Side-chain replacements in a minibinder against a PVC group HYExAFE family protein

The surface that the binder covers on this HYExAFE family protein from the PVC group is formed by two helical segments and neighbouring strands and loops. It combines aromatic and aliphatic side chains with several arginines. The 91-residue minibinder meets it mainly through its second and third helices. All structures and effects on binding described here come from computational prediction of the interface, and none has been measured.

Target sequence: MTRRHIHYEAAFEDYLRSEGTAYVAVDEQRRAVFAGASVKSFDFLIYREPGETWLVDVKGRKFPYEIDRQKRYWENWLTDEDLAGLCRWETVFGRGFRSIVVFAYILLGSSNRQPTRHVHPFGDHYYAFMAIPADTYAAHARRRSSRWGTRSMPVRQFRSLAQPIQECGRQAPPHWSPAQTG

Starting binder sequence: WEKELKQGIKDLDDPAKADDARQAIKDALSAFYKKLFFRFLDSGDLEEYKEKFARIDKPALKLMEDLKNSDDIEKMKKQAEDLLKIHKELD

Each variant carries one replacement in the binder and is compared with the parent sequence, meaning the best design up to that point.

With D27Y, computed binding goes down sharply. In the parent sequence, Asp27 on binder helix 2 forms a salt bridge with target Arg95. Tyrosine is larger and uncharged, so loss of that pairing is a likely cause, although the variant cannot be placed reliably on the target and its own contacts are unknown.

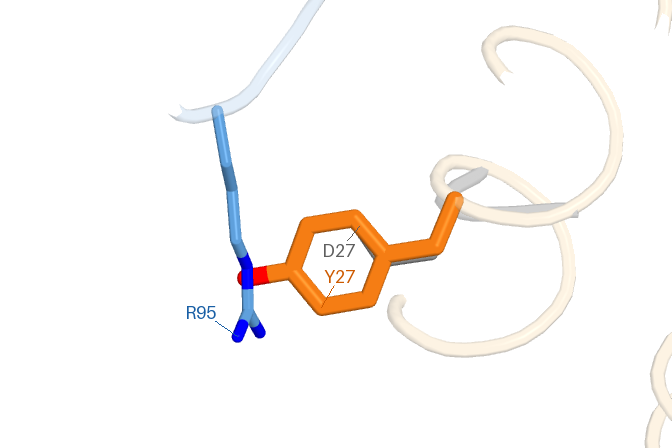
D27Y is overlaid on the parent pose near target Arg95, with the old side chain in gray, the new one in orange and the target in blue. Here and below, any dashes link polar atoms that lie close in one sampled model; only those that persist from model to model count as bonds in the text.

M64R also brings a large drop in computed binding. Met64, on binder helix 3, rests against target Thr91 and Val92, and the arginine variant has no dependable docked arrangement. A charged group is probably a poor substitute for a side chain that covers the methyl groups of these residues.

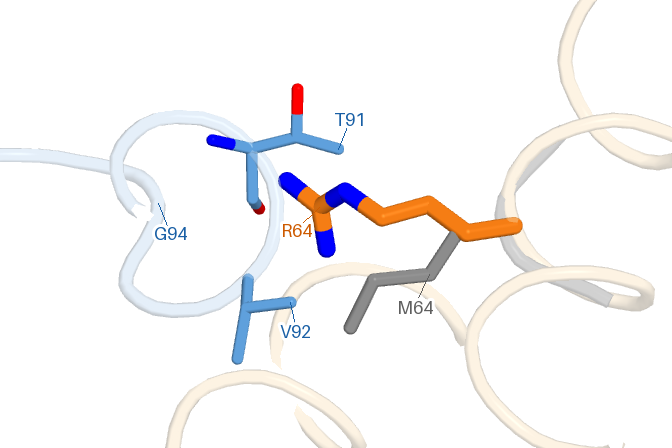
M64R is superimposed on the parent pose beside target Thr91, Val92 and Gly94.

Computed binding goes down with L61K. Leu61 of binder helix 3 lies against target Arg88 and Val92. The variant adopts a different pose, in which Lys61 meets target Tyr47, Arg48, Glu49 and Pro50 and hydrogen bonds to the backbone of Glu49 and Glu52. A positive charge next to target Arg88, together with the loss of a nonpolar contact, may disfavor the original arrangement.

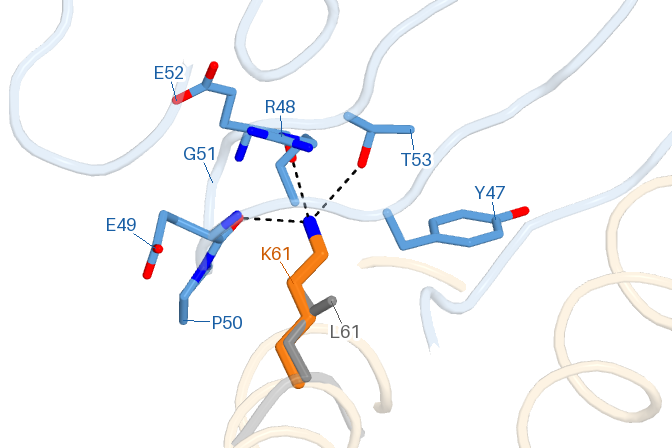
L61K is shown with the parent binder laid onto the new pose, next to the target segment from Tyr47 to Thr53.

L61Q, at the same position, lowers computed binding as well. No trustworthy pose emerges to show what becomes of the contacts with target Arg88 and Val92. Because glutamine is neutral, charge alone cannot account for both results, and the shared cause is more plausibly the loss of leucine's hydrophobic surface.

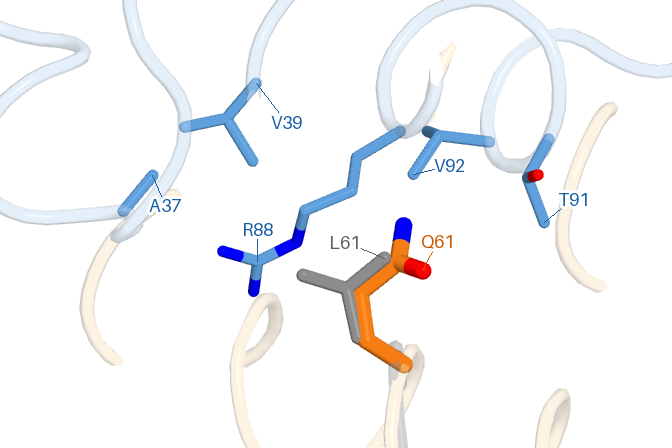
L61Q is overlaid on the parent pose among target Ala37, Val39, Arg88, Thr91 and Val92.

F40M raises computed binding and becomes part of the parent sequence. Phe40, on binder helix 2, contacts target Arg30, Val33 and Phe34, and its backbone hydrogen bonds to Arg30. Met40 keeps only the packing with Arg30 and Phe34, so no added contact explains the gain. A slender, flexible side chain may simply fit this spot more comfortably than a rigid ring.

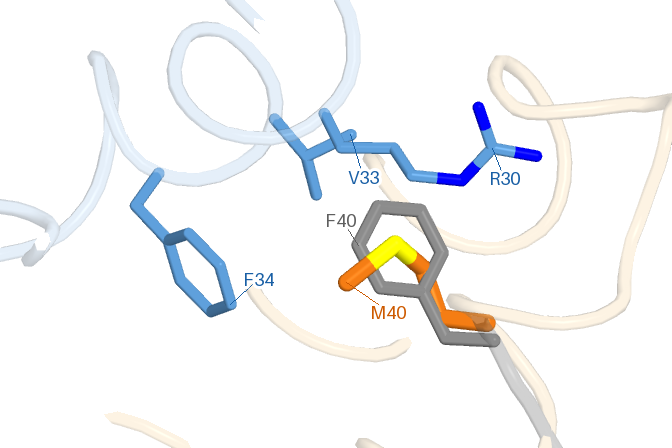
F40M is shown with target Arg30, Val33 and Phe34.

For K34F, computed binding falls. Lys34 of binder helix 2 lies along target Phe93 and Phe97 and donates a hydrogen bond to the Phe93 backbone. Phenylalanine retains the aromatic neighbours but has no side-chain donor, which suggests that the polar link matters. Elsewhere, binder Ser30 gains contact with target Phe93, while binder Tyr33 parts from target Trp89.

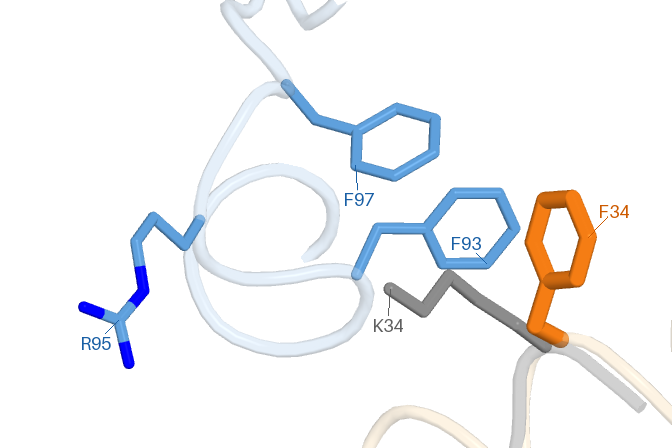
K34F appears beside target Phe93, Arg95 and Phe97.

The L46D replacement sends computed binding down. Leu46, on binder helix 3, sits against target Gln29, Arg30 and Val33, whereas Asp46 makes no lasting contact. The backbone hydrogen bond from binder Ser43 to target Arg30 also disappears, and new contacts of binder Phe37 with target Leu45 and binder Leu41 with target Arg30 do not compensate. Aspartate is probably too short and polar to cover this patch.

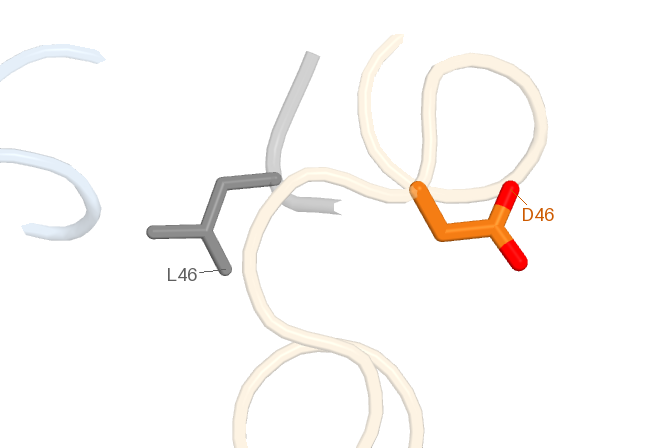
L46D is shown with the parent binder laid onto the new pose and no target residue near enough to draw.

Computed binding decreases with F53Y. At this position on binder helix 3, both rings contact target Val33 and Phe34, so the contacts leave the result unexplained. One possibility is that the added hydroxyl is poorly accommodated beside these nonpolar residues.

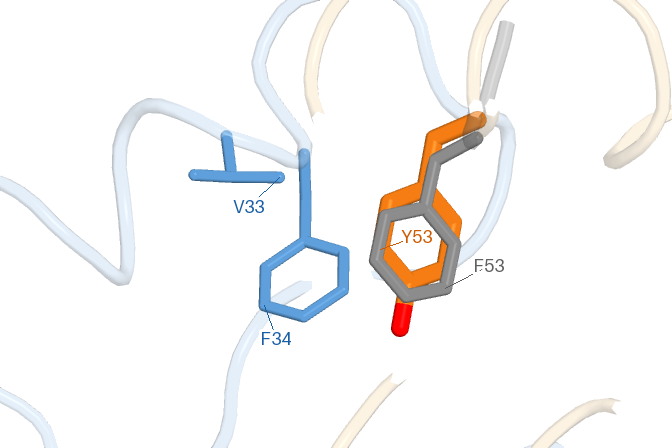
F53Y is drawn with target Val33 and Phe34.

Q23H leaves computed binding about level and is not carried forward. Gln23 of binder helix 2 only grazes target Arg95, and His23 has no persistent partner on the target. The position appears too peripheral for this exchange to matter.

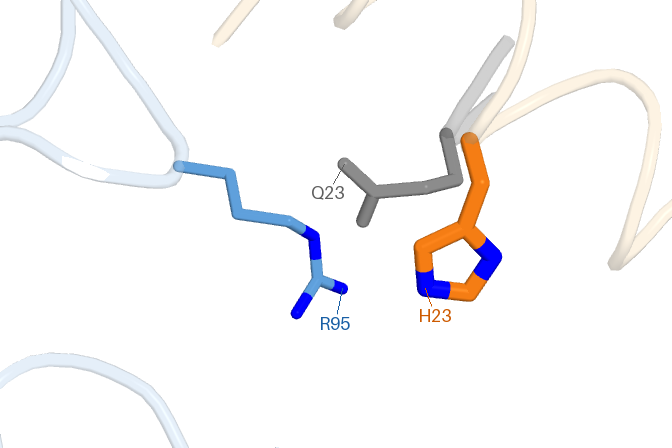
Q23H is shown near target Arg95.

With K34R, computed binding goes up, and the replacement joins F40M in the parent sequence. Binder Arg34 makes the same contacts as lysine, lying against target Phe93 and Phe97 and hydrogen bonding to the Phe93 backbone. The contacts alone therefore do not explain the gain. The flat guanidinium group may suit the aromatic surroundings better while still providing the donor that K34F lacks.

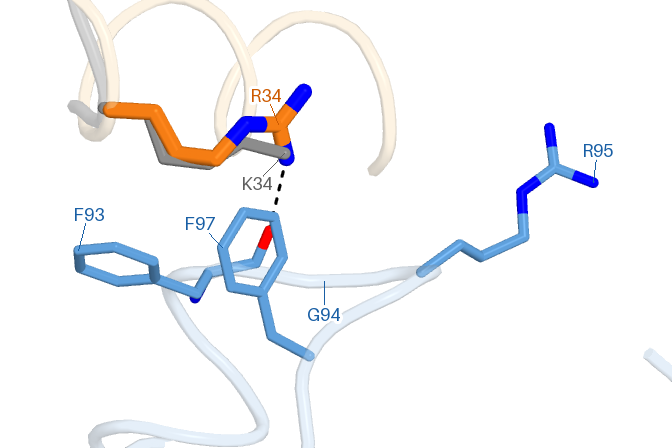
K34R is seen alongside target Phe93, Gly94, Arg95 and Phe97.

L41D drives computed binding steeply down. Leu41, on binder helix 2, hydrogen bonds to target Arg30 through its backbone, whereas Asp41 forms a salt bridge with that residue. Binder Ser43 loses its hydrogen bond to Arg30, and binder Leu46 its packing there. Binder Phe37 leaves target Trp89, gaining contact with target Leu45 and Arg30 and a backbone hydrogen bond to the latter. The new charge pair seems to reorganize the surroundings of Arg30 at a cost greater than its benefit.

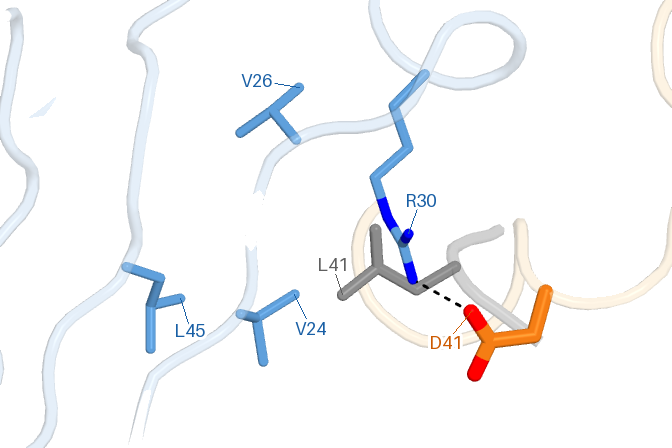
L41D is shown among target Val24, Val26, Arg30 and Leu45.

A large fall in computed binding follows F37L. Phe37 projects from binder helix 2 into an aromatic cluster of target Phe34, Phe42, Trp89 and Phe93, of which leucine reaches only Phe34 and Phe93. Binder Lys26, Phe38 and Leu41 pick up contacts elsewhere, while binder Leu46 loses target Val33 and binder Met64 loses target Thr91. The smaller side chain probably underfills the cluster, even though it is hydrophobic.

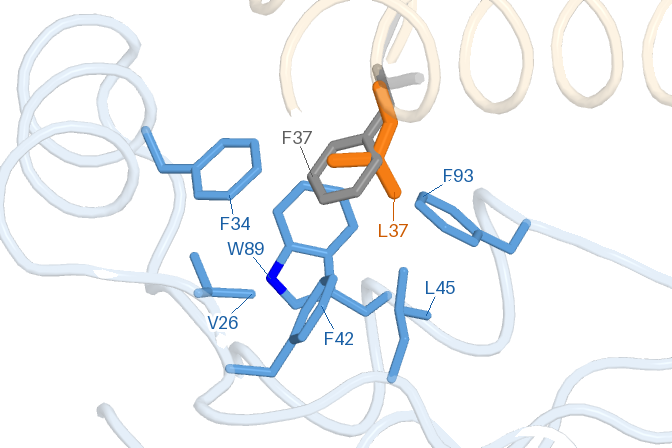
F37L is surrounded by target Val26, Phe34, Phe42, Leu45, Trp89 and Phe93.

Computed binding is essentially unchanged by D42E, and the parent sequence stays as it is. On binder helix 2, both Asp42 and Glu42 make only marginal contact with target Arg30. The longer side chain keeps the same charge and finds no new interaction.

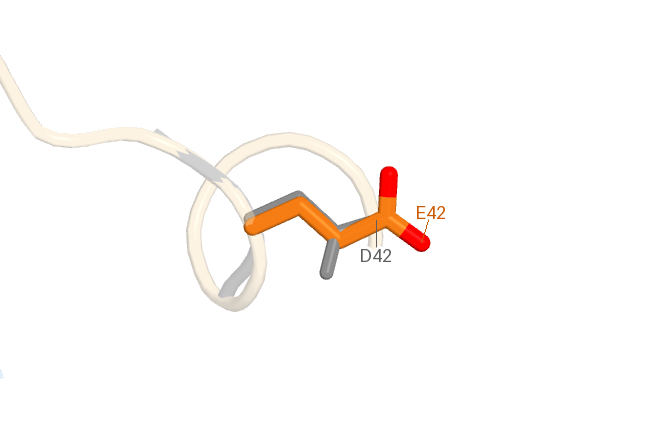
D42E is shown with no target residue close enough to be drawn.

M40Y reduces computed binding. Binder Met40 nestles against target Arg30 and Phe34, while Tyr40 merely brushes Arg30. A new hydrogen bond from binder Lys26 to the target Thr91 backbone and a salt bridge between binder Asp57 and target Arg88 do not offset the change. Together with F40M, this suggests that a bulky ring fits here less well than methionine.

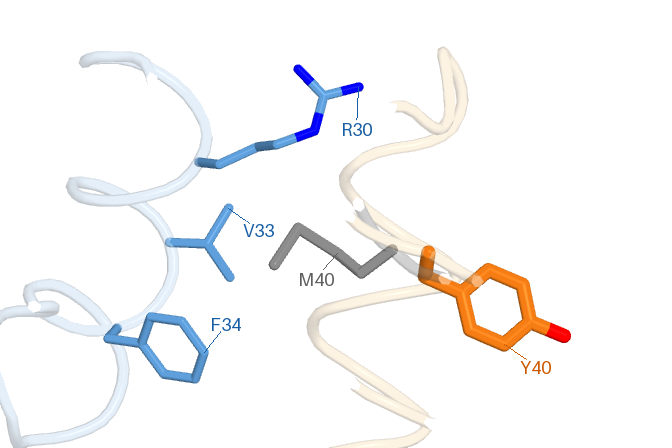
M40Y is drawn beside target Arg30, Val33 and Phe34.

In the S43Y variant, computed binding goes down. Ser43 lies in the loop between binder helices 2 and 3, where its backbone hydrogen bonds to target Arg30. Tyr43 loses that bond and only skims Arg30, although binder Phe37 gains contact with target Leu45. Since the bond involves the main chain, the large side chain may act indirectly by altering the shape of the loop.

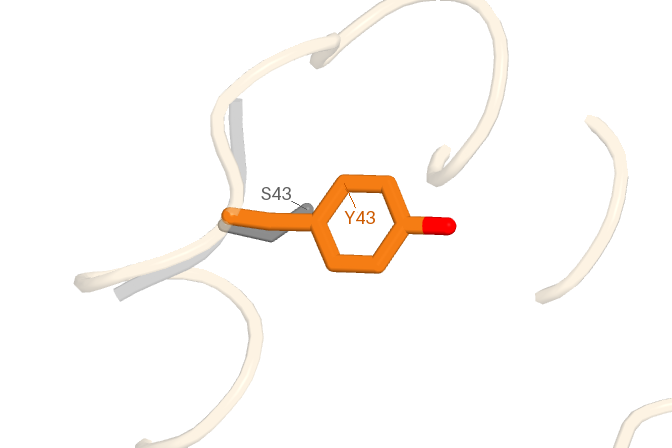
S43Y appears without target residues, as none is within drawing range.

F37K lowers computed binding by a wide margin. The contacts of binder Phe37 with target Phe34, Phe42, Trp89 and Phe93 give way to a complex too uncertain to interpret. Lysine would bring a charge into a nonpolar cluster and, like leucine, lacks the broad ring that appears to fill it.

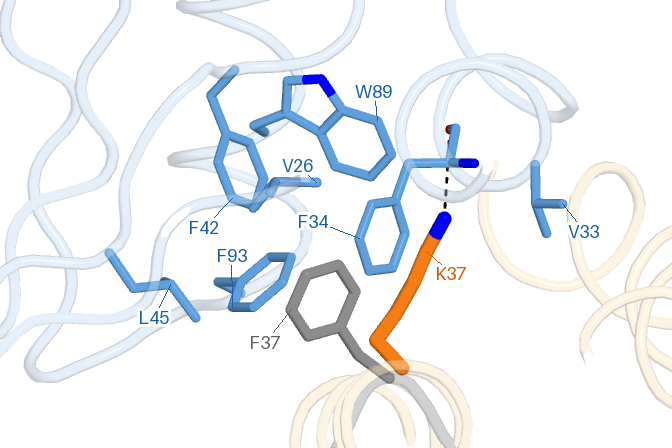
F37K is overlaid on the parent pose among target residues including Phe34, Phe42, Trp89 and Phe93.

Computed binding declines with M40Q. Binder Gln40 preserves methionine's contacts with target Arg30 and Phe34 and adds a backbone hydrogen bond to Arg30. Binder Leu41 also gains packing with Arg30, while binder Met64 loses target Thr91. These shifts give no clear explanation, but glutamine resembles methionine in length, so its polarity beside target Phe34 is a plausible cause.

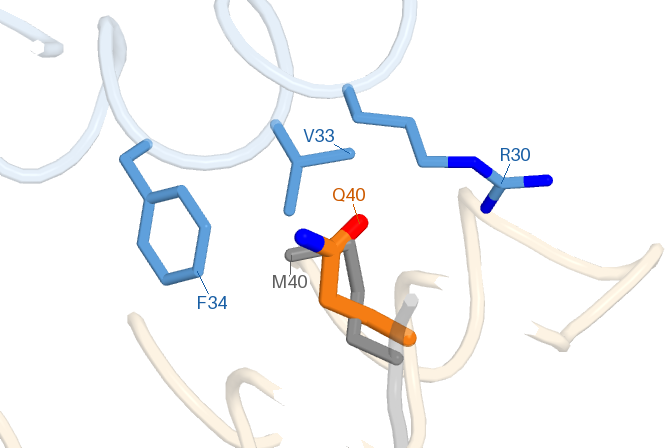
M40Q is shown next to target Arg30, Val33 and Phe34.

A60I moves computed binding up and is retained. Ala60 of binder helix 3 has no consistent contact with the target, whereas Ile60 lightly touches target Val92. A salt bridge also appears between binder Asp57 and target Arg88. The larger side chain may extend the nonpolar face of the helix or adjust its seating, but the direct contact is slight, and the same salt bridge appears in M40Y without a net gain.

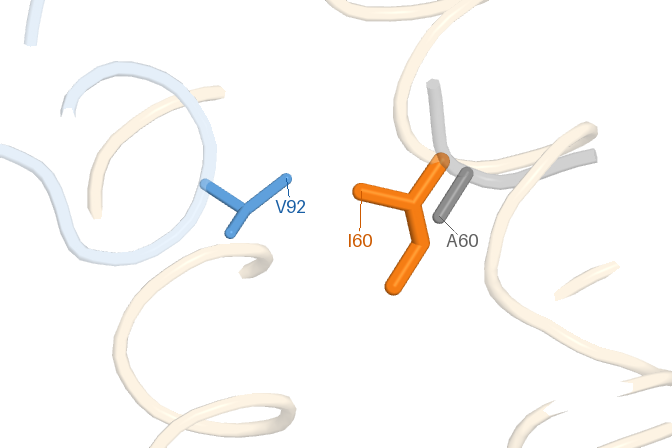
A60I is drawn with target Val92.

The best design overall is K34R/F40M/A60I. Its computed binding is far above that of the starting design, and its interface is predicted with confidence.

Final binder sequence: WEKELKQGIKDLDDPAKADDARQAIKDALSAFYRKLFFRMLDSGDLEEYKEKFARIDKPILKLMEDLKNSDDIEKMKKQAEDLLKIHKELD

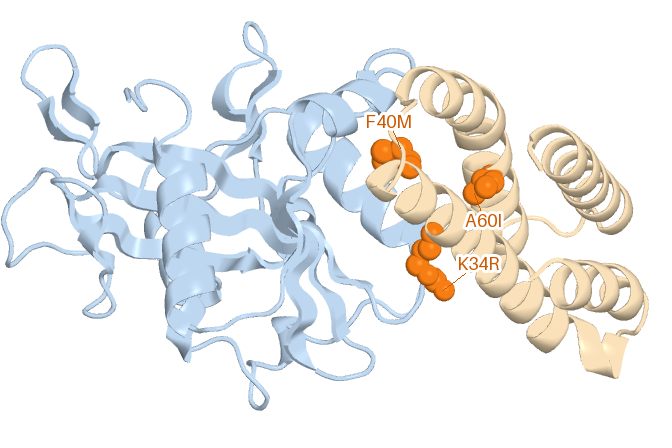
The whole final complex shows the target in pale blue and the binder in pale orange, with the K34R/F40M/A60I side chains as orange spheres.

Against this target, the predictions favor a hydrophobic centre with well-placed polar links around it. On binder helix 2, they favor phenylalanine at position 37 for the target's aromatic cluster and flexible, nonpolar methionine at 40 beside target Arg30 and Phe34. Position 34 does best with arginine, which both lies against target Phe93 and bonds to its backbone, and position 27 with aspartate opposite target Arg95. On binder helix 3, the preferred side chains are nonpolar: Leu46 and Phe53 near target Val33, and Ile60, Leu61 and Met64 near target Val92. Binder Leu41 and Ser43, whose backbones engage target Arg30, are best kept, while the peripheral positions 23 and 42 tolerate the replacements tested.

The predictions disfavor charged or polar replacements at the binder's nonpolar contacts, a smaller side chain at 37, and aromatic rings at 27, 34, 40 or 43. They also disfavor aspartate at 41 or 46, even though the positive charge of target Arg30 lies close by.